Target, a DUF6915 domain-containing protein from Bacteroidota: MSAPHIHAISSAKKYGGVMDDYMEIHAKMDCSKGYFPDNRHRVLTHTMFWIQEVMLPIFGHVMTNSDGKIVSVKDICEQHILEDYRQKFIPTPQDFIQEMEFKDWMQNGRSVPESCKKLYKAKRDFSQSNID

Starting nanobody (VHH), numbered sequentially along its chain: QVQLQESGGGLVEAGGSLRLSCLGSGLVSELLGNGWFRQAPGKEREFVASIDWLIGKTNYADSVKGRFTISRDNAKNTVYLQMSSLKPEDTAVYYCAGFLGGNRKVWGQGTQVTVSS

The two are predicted to dock like this:
């Protein structure tokens, strides 16, 4: 789903209050969007890992809307993801990873990603002087 | 199942203080947070304060900011509302609420707070 405000309108309909009560949460759920050319940015933010390890520590278990109603942050975030997948599922990190080819650089840097070769050659030369 | 029991209400003069307690029992590990609400005769139940159980974030109604403090003791499964500088307008039945997923909540029986002028 494209814009956080559409999710915030949905949250206000479902839980009460106004759109602005939910905007910060939905903006954070979509914060990865500017870093990728397509919706694969959701590998970073659209699984339970992001909710449990990032969203809850920032926003808590519950938030209070402008009507004084108390709403589960986890529920808001799960609904955001469901809306982005046509109410059908919430992906797991494994769902994304199993579509990814494993490469040697992912094994503790046994090789260098193509995009990083110049940078890693320079860093490796500096690190060689500091090893041991 | 979660049960909540309030205590600590009573009669107090304006400018005085009271501390309300909310004891949780049963499946208290399912609670995401607690709140205090109040209802004066002929009025709707209104939000007073809330506390999140994960990070301890609190919220207050504008009418009580600076006078009331919500806190918790996880070891005792107890949430408190410390009320100071009480006004006759604070007279109400105070209810403890426990919040669960799916916009579900549980309520205590309520405790009467009466502030005399």
């Amino acid at each position: 789903m494209s814009a956080p405000h559409i999710h915030a309108i949905s949250s206000a309909k479902k839980y009460g209050g106004v759109m602005d009560d939910y905007m910060e949460i939905h903006a954070k759920m979509d914060c990865s969007k500017g870093y990728f050319p397509d919706n694969r940015h959701r590998v970073l933010t659209h699984t339970m890992f992001w909710i449990q390890e990032v969203m809850l520590p920032i926003f808590g278990h519950v938030m209070t809307n402008s009507d004084g109603k108390i709403v589960s942050v986890k529920d808001i975030c799960e609904q955001h993801i469901l809306e982005d997948y046509r109410q059908k599922f919430i992906p797991t990190p494994q769902d994304f990873i199993q579509e990814m080819e494993f490469k040697d650089w992912m094994q503790n840097g046994r090789s260098v990603p193509e995009s990083c070769k110049k940078l890693y050659k320079a860093k490796r030369d500096f690190s060689q002087s500091n090893i041991d | 199942q979660v049960q909540l029991q309030e205590s600590g209400g009573g009669l107090v003069e304006a400018g005085g203080s009271l501390r309300l307690s909310c004891l949780g029992s049963g499946l208290v590990s399912e609670l995401l947070g607690n709140g205090w609400f109040r209802q004066a005769p002929g009025k709707e139940r209104e939000f007073v304060a809330s506390i999140d159980w994960l990070i301890g974030k609190t919220n207050y109604a504008d009418s009580v900011k600076g006078r009331f403090t919500i806190s918790r003791d996880n070891a005792k499964n107890t949430v408190y509302l410390q009320m100071s500088s009480l006004k006759p307008e604070d007279t109400a039945v105070y209810y403890c609420a426990g919040f669960l997923g799916g916009n579900r909540k549980v309520w205590g029986q309520g405790t009467q707070v009466t502030v005399s002028s």

All structures and binding outcomes here are computed predictions, not measurements.

## Variant 1: L54I

Binder L54, in CDR2, packs against target L56, G60 and H61. Does L54I show enhanced predicted affinity over the starting design?

Result: No, greatly diminished. No reliable pose emerges, and the starting design remains the current lead. Isoleucine is as large as leucine but branches nearer the backbone, which suggests that shape matters here.

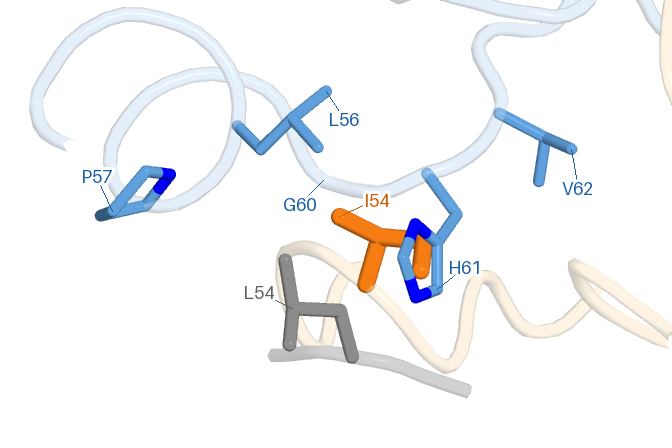
L54I overlaid on the earlier pose near target L56, G60 and H61, with the old side chain gray, the new one orange and target residues blue. In every panel, a dashed line is a polar contact in that particular model; only those that persist from model to model count as bonds in the text.

## Variant 2: L54F

Is L54F, which puts an aromatic ring in place of the same leucine, expected to be affinity-enhancing or affinity-reducing?

Result: Expected to be strongly reducing. The binder cannot be placed with confidence. The ring may be too bulky or flat for the space by target L56.

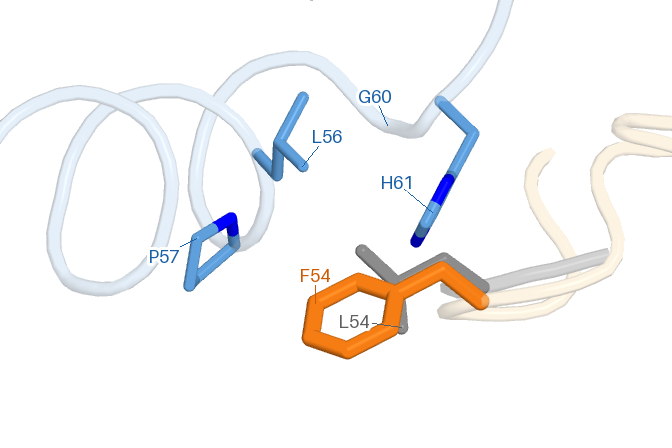
L54F beside target L56, P57, G60 and H61.

## Variant 3: I55T

Binder I55, also in CDR2, rests against target P57, F59 and G60, where a helix gives way to a loop. Is the I55T variant predicted to bind less well than the current lead?

Result: Yes, far less well, with no dependable pose. Threonine keeps the branching but is smaller and polar, so it probably covers this nonpolar patch poorly.

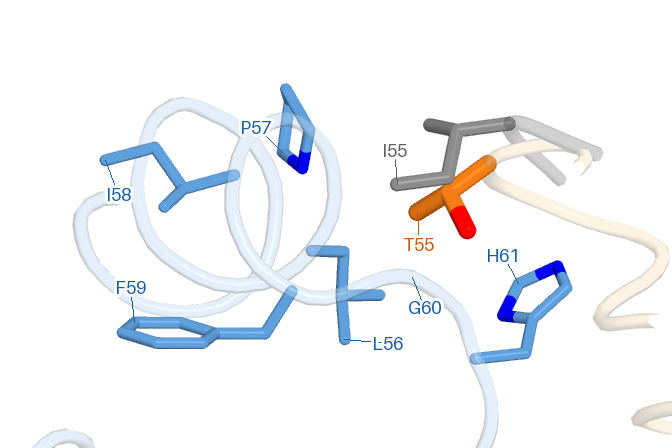
I55T superimposed on the earlier pose near target P57, F59 and G60.

## Variant 4: N103D

Binder N103, in CDR3, only grazes target Y15, I70 and D75. Does N103D show enhanced modelled affinity over the current lead?

Result: Yes, enhanced, and this variant becomes the current lead. D103 adds a negative charge but makes no lasting contact with the target, so the contacts leave the gain unexplained.

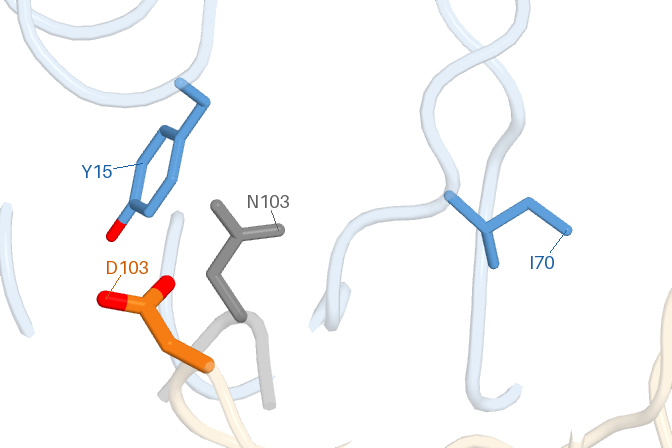
N103D with target Y15 and I70.

## Variant 5: V28T, I55T, D103N

Binder V28 (CDR1) and D103 have no stable target contacts, while I55 meets target P57, F59 and G60. Is the combination of V28T, I55T and the reversion D103N expected to raise or lower affinity?

Result: Expected to lower it sharply, leaving the pose uncertain. This is variant 3 with V28T added, so I55T could account for the loss, and little is learned about position 28.

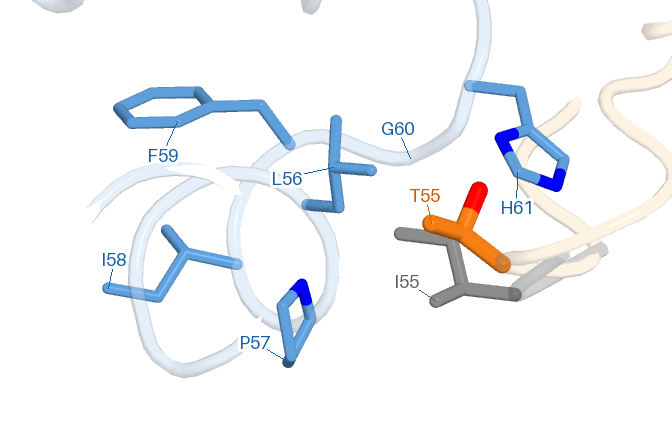
I55T laid over the earlier pose beside target P57, F59 and G60.

## Variant 6: I55T

Here I55T alone is made in the current lead, which carries D103, again replacing the side chain on target P57, F59 and G60. Is this variant predicted to bind less well?

Result: Yes, much less well, with no trustworthy placement. D103 apparently cannot compensate for the loss of isoleucine's packing.

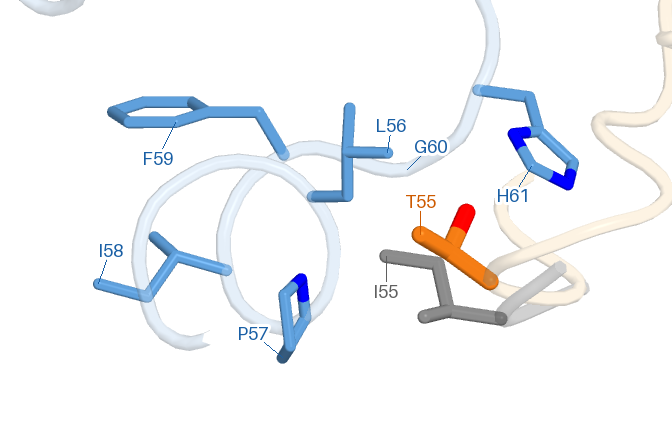
I55T mapped onto the earlier pose near target residues L56 to H61.

## Variant 7: D52M

Binder D52, in CDR2, lies against target G60, H61 and V62 and hydrogen-bonds to the backbone of the last two. Does D52M show enhanced computed affinity over the current lead?

Result: No, greatly diminished, and no pose is convincing. Methionine is longer and nonpolar, and probably cannot replace the carboxylate as a partner for the target's backbone.

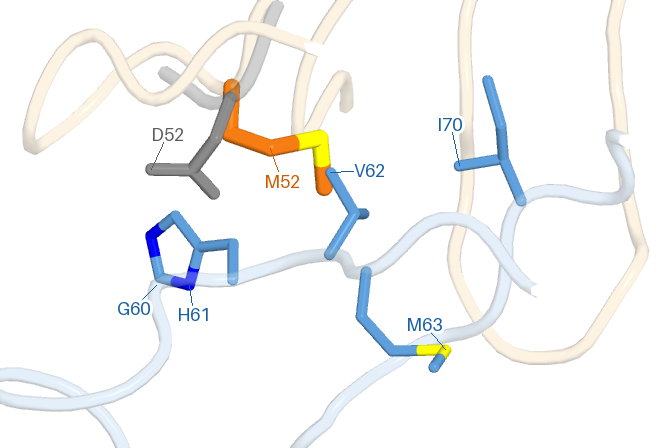
D52M overlaid on the earlier pose near target G60, H61 and V62.

## Variant 8: K105Y

Binder K105, in CDR3, has no consistent contact with the target. Is K105Y expected to be affinity-enhancing or affinity-reducing?

Result: Expected to be enhancing, and the change is carried forward. Y105 packs against target I70, a strand residue, and hydrogen-bonds to its backbone. Binder F99, already on I70, now also reaches target V62, V71 and S72. Tyrosine probably suits this strand by offering nonpolar surface and a hydrogen bond together, and it may help seat F99.

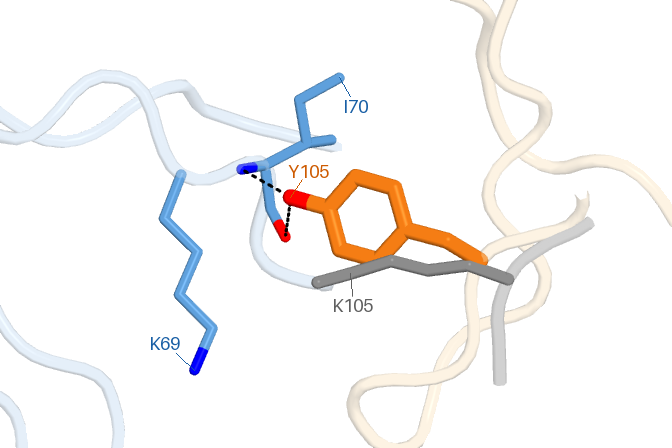
K105Y beside target K69 and I70.

## Variant 9: I55S

I55S places serine where the binder's isoleucine contacts target P57, F59 and G60. Is this variant predicted to bind less well than the current lead?

Result: Yes, far less well, with no well-defined pose. Serine offers even less nonpolar surface than threonine, supporting the idea that proline and phenylalanine need a hydrophobic partner here.

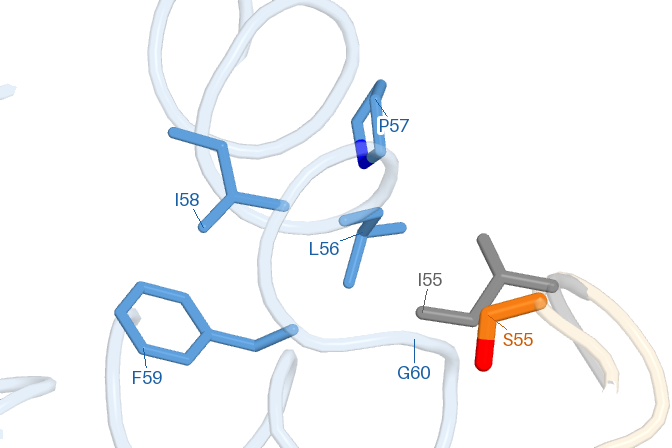
I55S with target P57, F59 and G60.

## Variant 10: L31I, W53S, G101E

Binder L31 (CDR1) and W53 (CDR2) make no sustained target contact, and G101 (CDR3) just brushes target S72 and D75. Do L31I, W53S and G101E together enhance predicted affinity over the current lead?

Result: Yes, they enhance it, and all three are kept. E101 forms a salt bridge with K74 on a target helix, S53 lightly touches target H61, and I31 still has no regular contact. The charge pair is a plausible cause, but no variant separates the three changes.

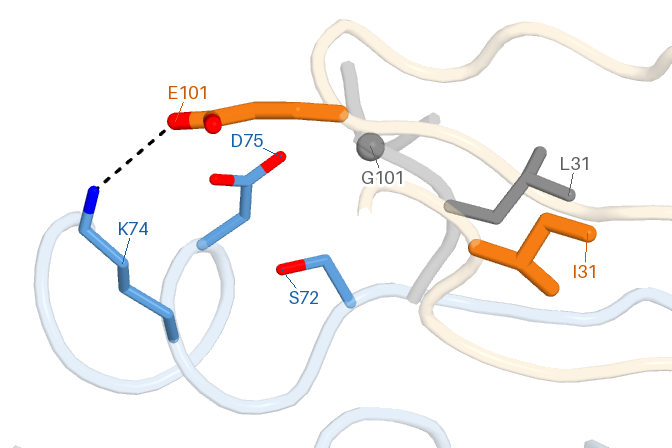
G101E and L31I, with target S72, K74 and D75.

## Variant 11: S50W, D52N, S53A

In CDR2, binder S50 hydrogen-bonds to target T64 and touches I70, D52 bonds to the backbone of target H61 and V62, and S53 skims H61. Are S50W, D52N and S53A together expected to raise or lower affinity?

Result: Expected to lower it greatly, with no credible pose. Tryptophan may crowd the target's strands, and asparagine loses aspartate's charge and one acceptor oxygen. The loss cannot be assigned to any one change.

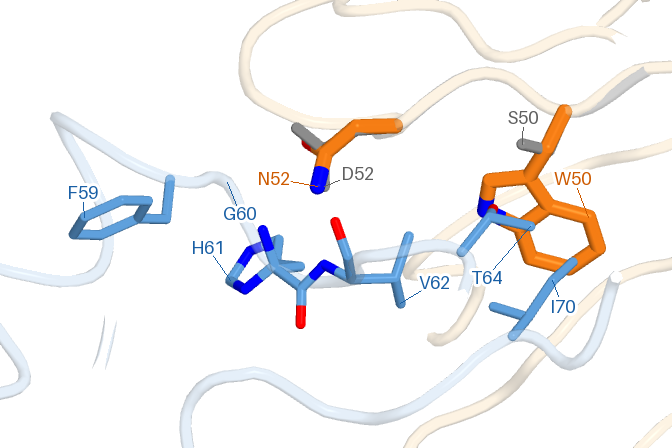
D52N and S50W superimposed on the earlier pose near target H61, V62, T64 and I70.

## Variant 12: D52W, L54E, I55G

Binder D52, L54 and I55 together cover much of the target from L56 to V62. Is a variant with D52W, L54E and I55G predicted to bind less well than the current lead?

Result: Yes, far less well, and its position on the target is unresolved. It swaps a small acid for a large ring, puts charge beside target L56 and removes the side chain facing P57 and F59. Any of these could be responsible.

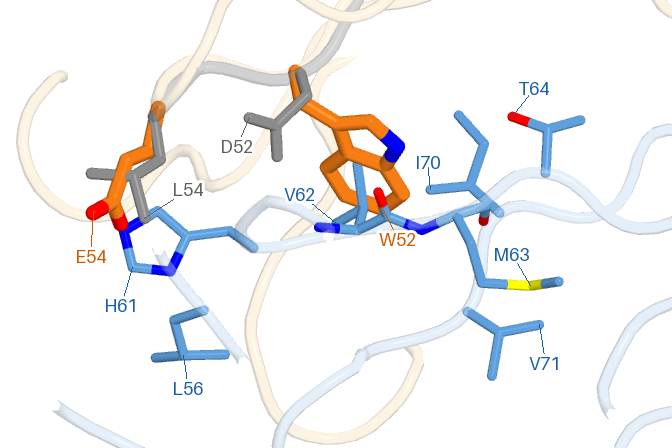
D52W and L54E laid over the earlier pose near target L56, H61 and V62.

## Variant 13: Y105W

Binder Y105 packs against target I70 and hydrogen-bonds to its backbone. Does Y105W show enhanced modelled affinity over the current lead?

Result: No, diminished. W105 still lies against I70, but the hydrogen bond is gone, which suggests that aromatic packing supplies only part of tyrosine's benefit.

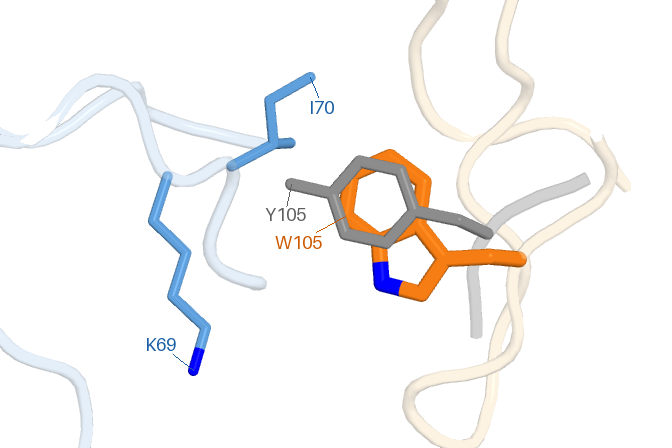
Y105W beside target K69 and I70.

## Variant 14: Y105T

Y105T replaces the same tyrosine on target I70 with a shorter hydroxyl-bearing residue. Is it expected to be affinity-enhancing or affinity-reducing?

Result: Expected to be reducing. T105 keeps no firm target contact. Binder F99 loses target V62 and V71, and binder S50 loses target I70, although framework F47 picks it up. Threonine seems too short to reach the strand or support the neighboring packing.

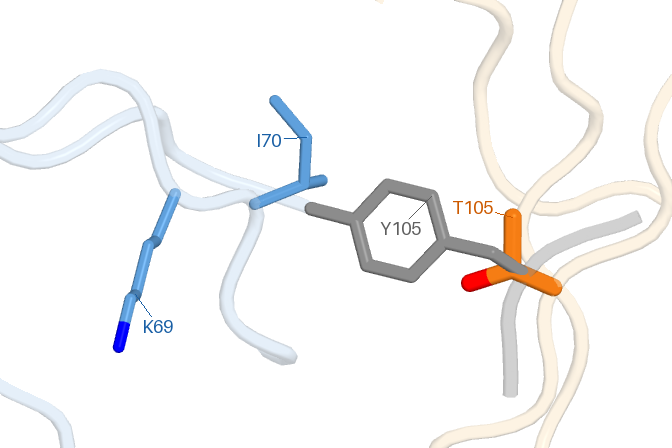
Y105T with target K69 and I70.

## Variant 15: D52V, I55T, Y105N

Binder D52 bonds to the backbone of target H61 and V62, I55 rests on target P57, F59 and G60, and Y105 holds target I70. Is a variant with D52V, I55T and Y105N predicted to bind less well than the current lead?

Result: Yes, far less well, and the pose shifts. V52 retains only packing with target V62, while T55 and N105 lose stable contact. Binder F47 and S50 let go of target T64, binder L32 trades target H61 for V62 and S72, and binder F99 gains target K69. Losing several anchors at once probably lets the nanobody slide.

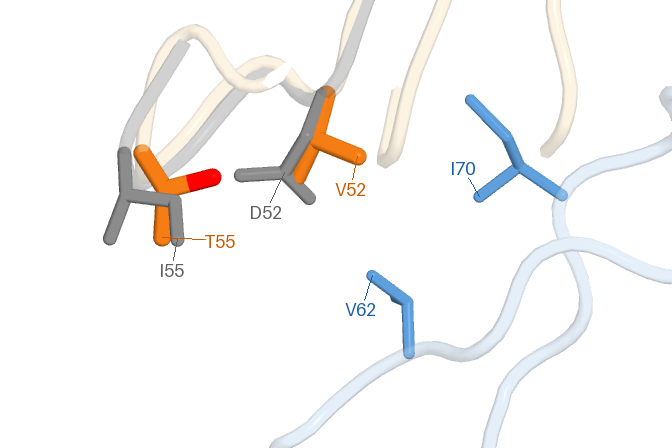
D52V and I55T near target V62 and I70, with the old binder overlaid on the new pose.

## The final design

The best design is variant 10, carrying L31I, W53S, G101E, N103D and K105Y. It is predicted to bind far better than the start, and its interface is modelled with confidence.

Final sequence: QVQLQESGGGLVEAGGSLRLSCLGSGLVSEILGNGWFRQAPGKEREFVASIDSLIGKTNYADSVKGRFTISRDNAKNTVYLQMSSLKPEDTAVYYCAGFLEGDRYVWGQGTQVTVSS

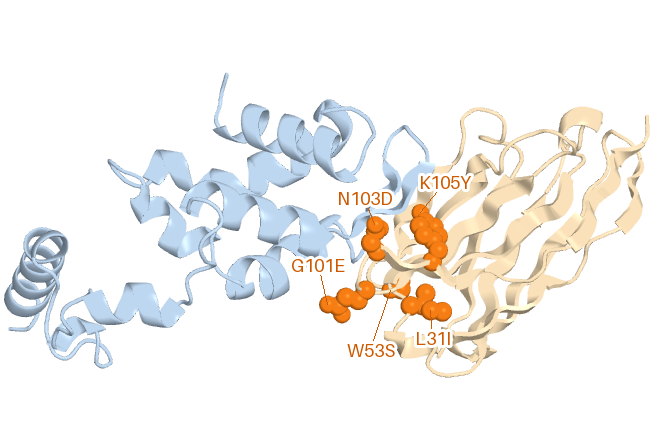
The whole final complex, with the target pale blue, the binder pale orange and side chains that differ from the start as orange spheres.

## What this target wants

The predictions favor keeping three CDR2 residues: aspartate at 52 for the backbone of target H61 and V62, leucine at 54 against target L56, and isoleucine at 55 over target P57 and F59. Every variant that alters one has much weaker predicted binding. Avoid methionine at 52, even the hydrophobic alternatives isoleucine and phenylalanine at 54, and small polar residues at 55.

On the target's strands, the predictions favor tyrosine at binder position 105 over lysine, tryptophan or threonine, apparently because it both packs and hydrogen-bonds at target I70. Binder F37 and F99 add aromatic packing on I70, while binder F47, S50 and N59 meet target T64, though none of these is tested alone.

At the edge, the predictions favor aspartate over asparagine at binder position 103, for reasons the contacts do not reveal. They also support glutamate at 101 opposite target K74, but only as tested alongside L31I and W53S.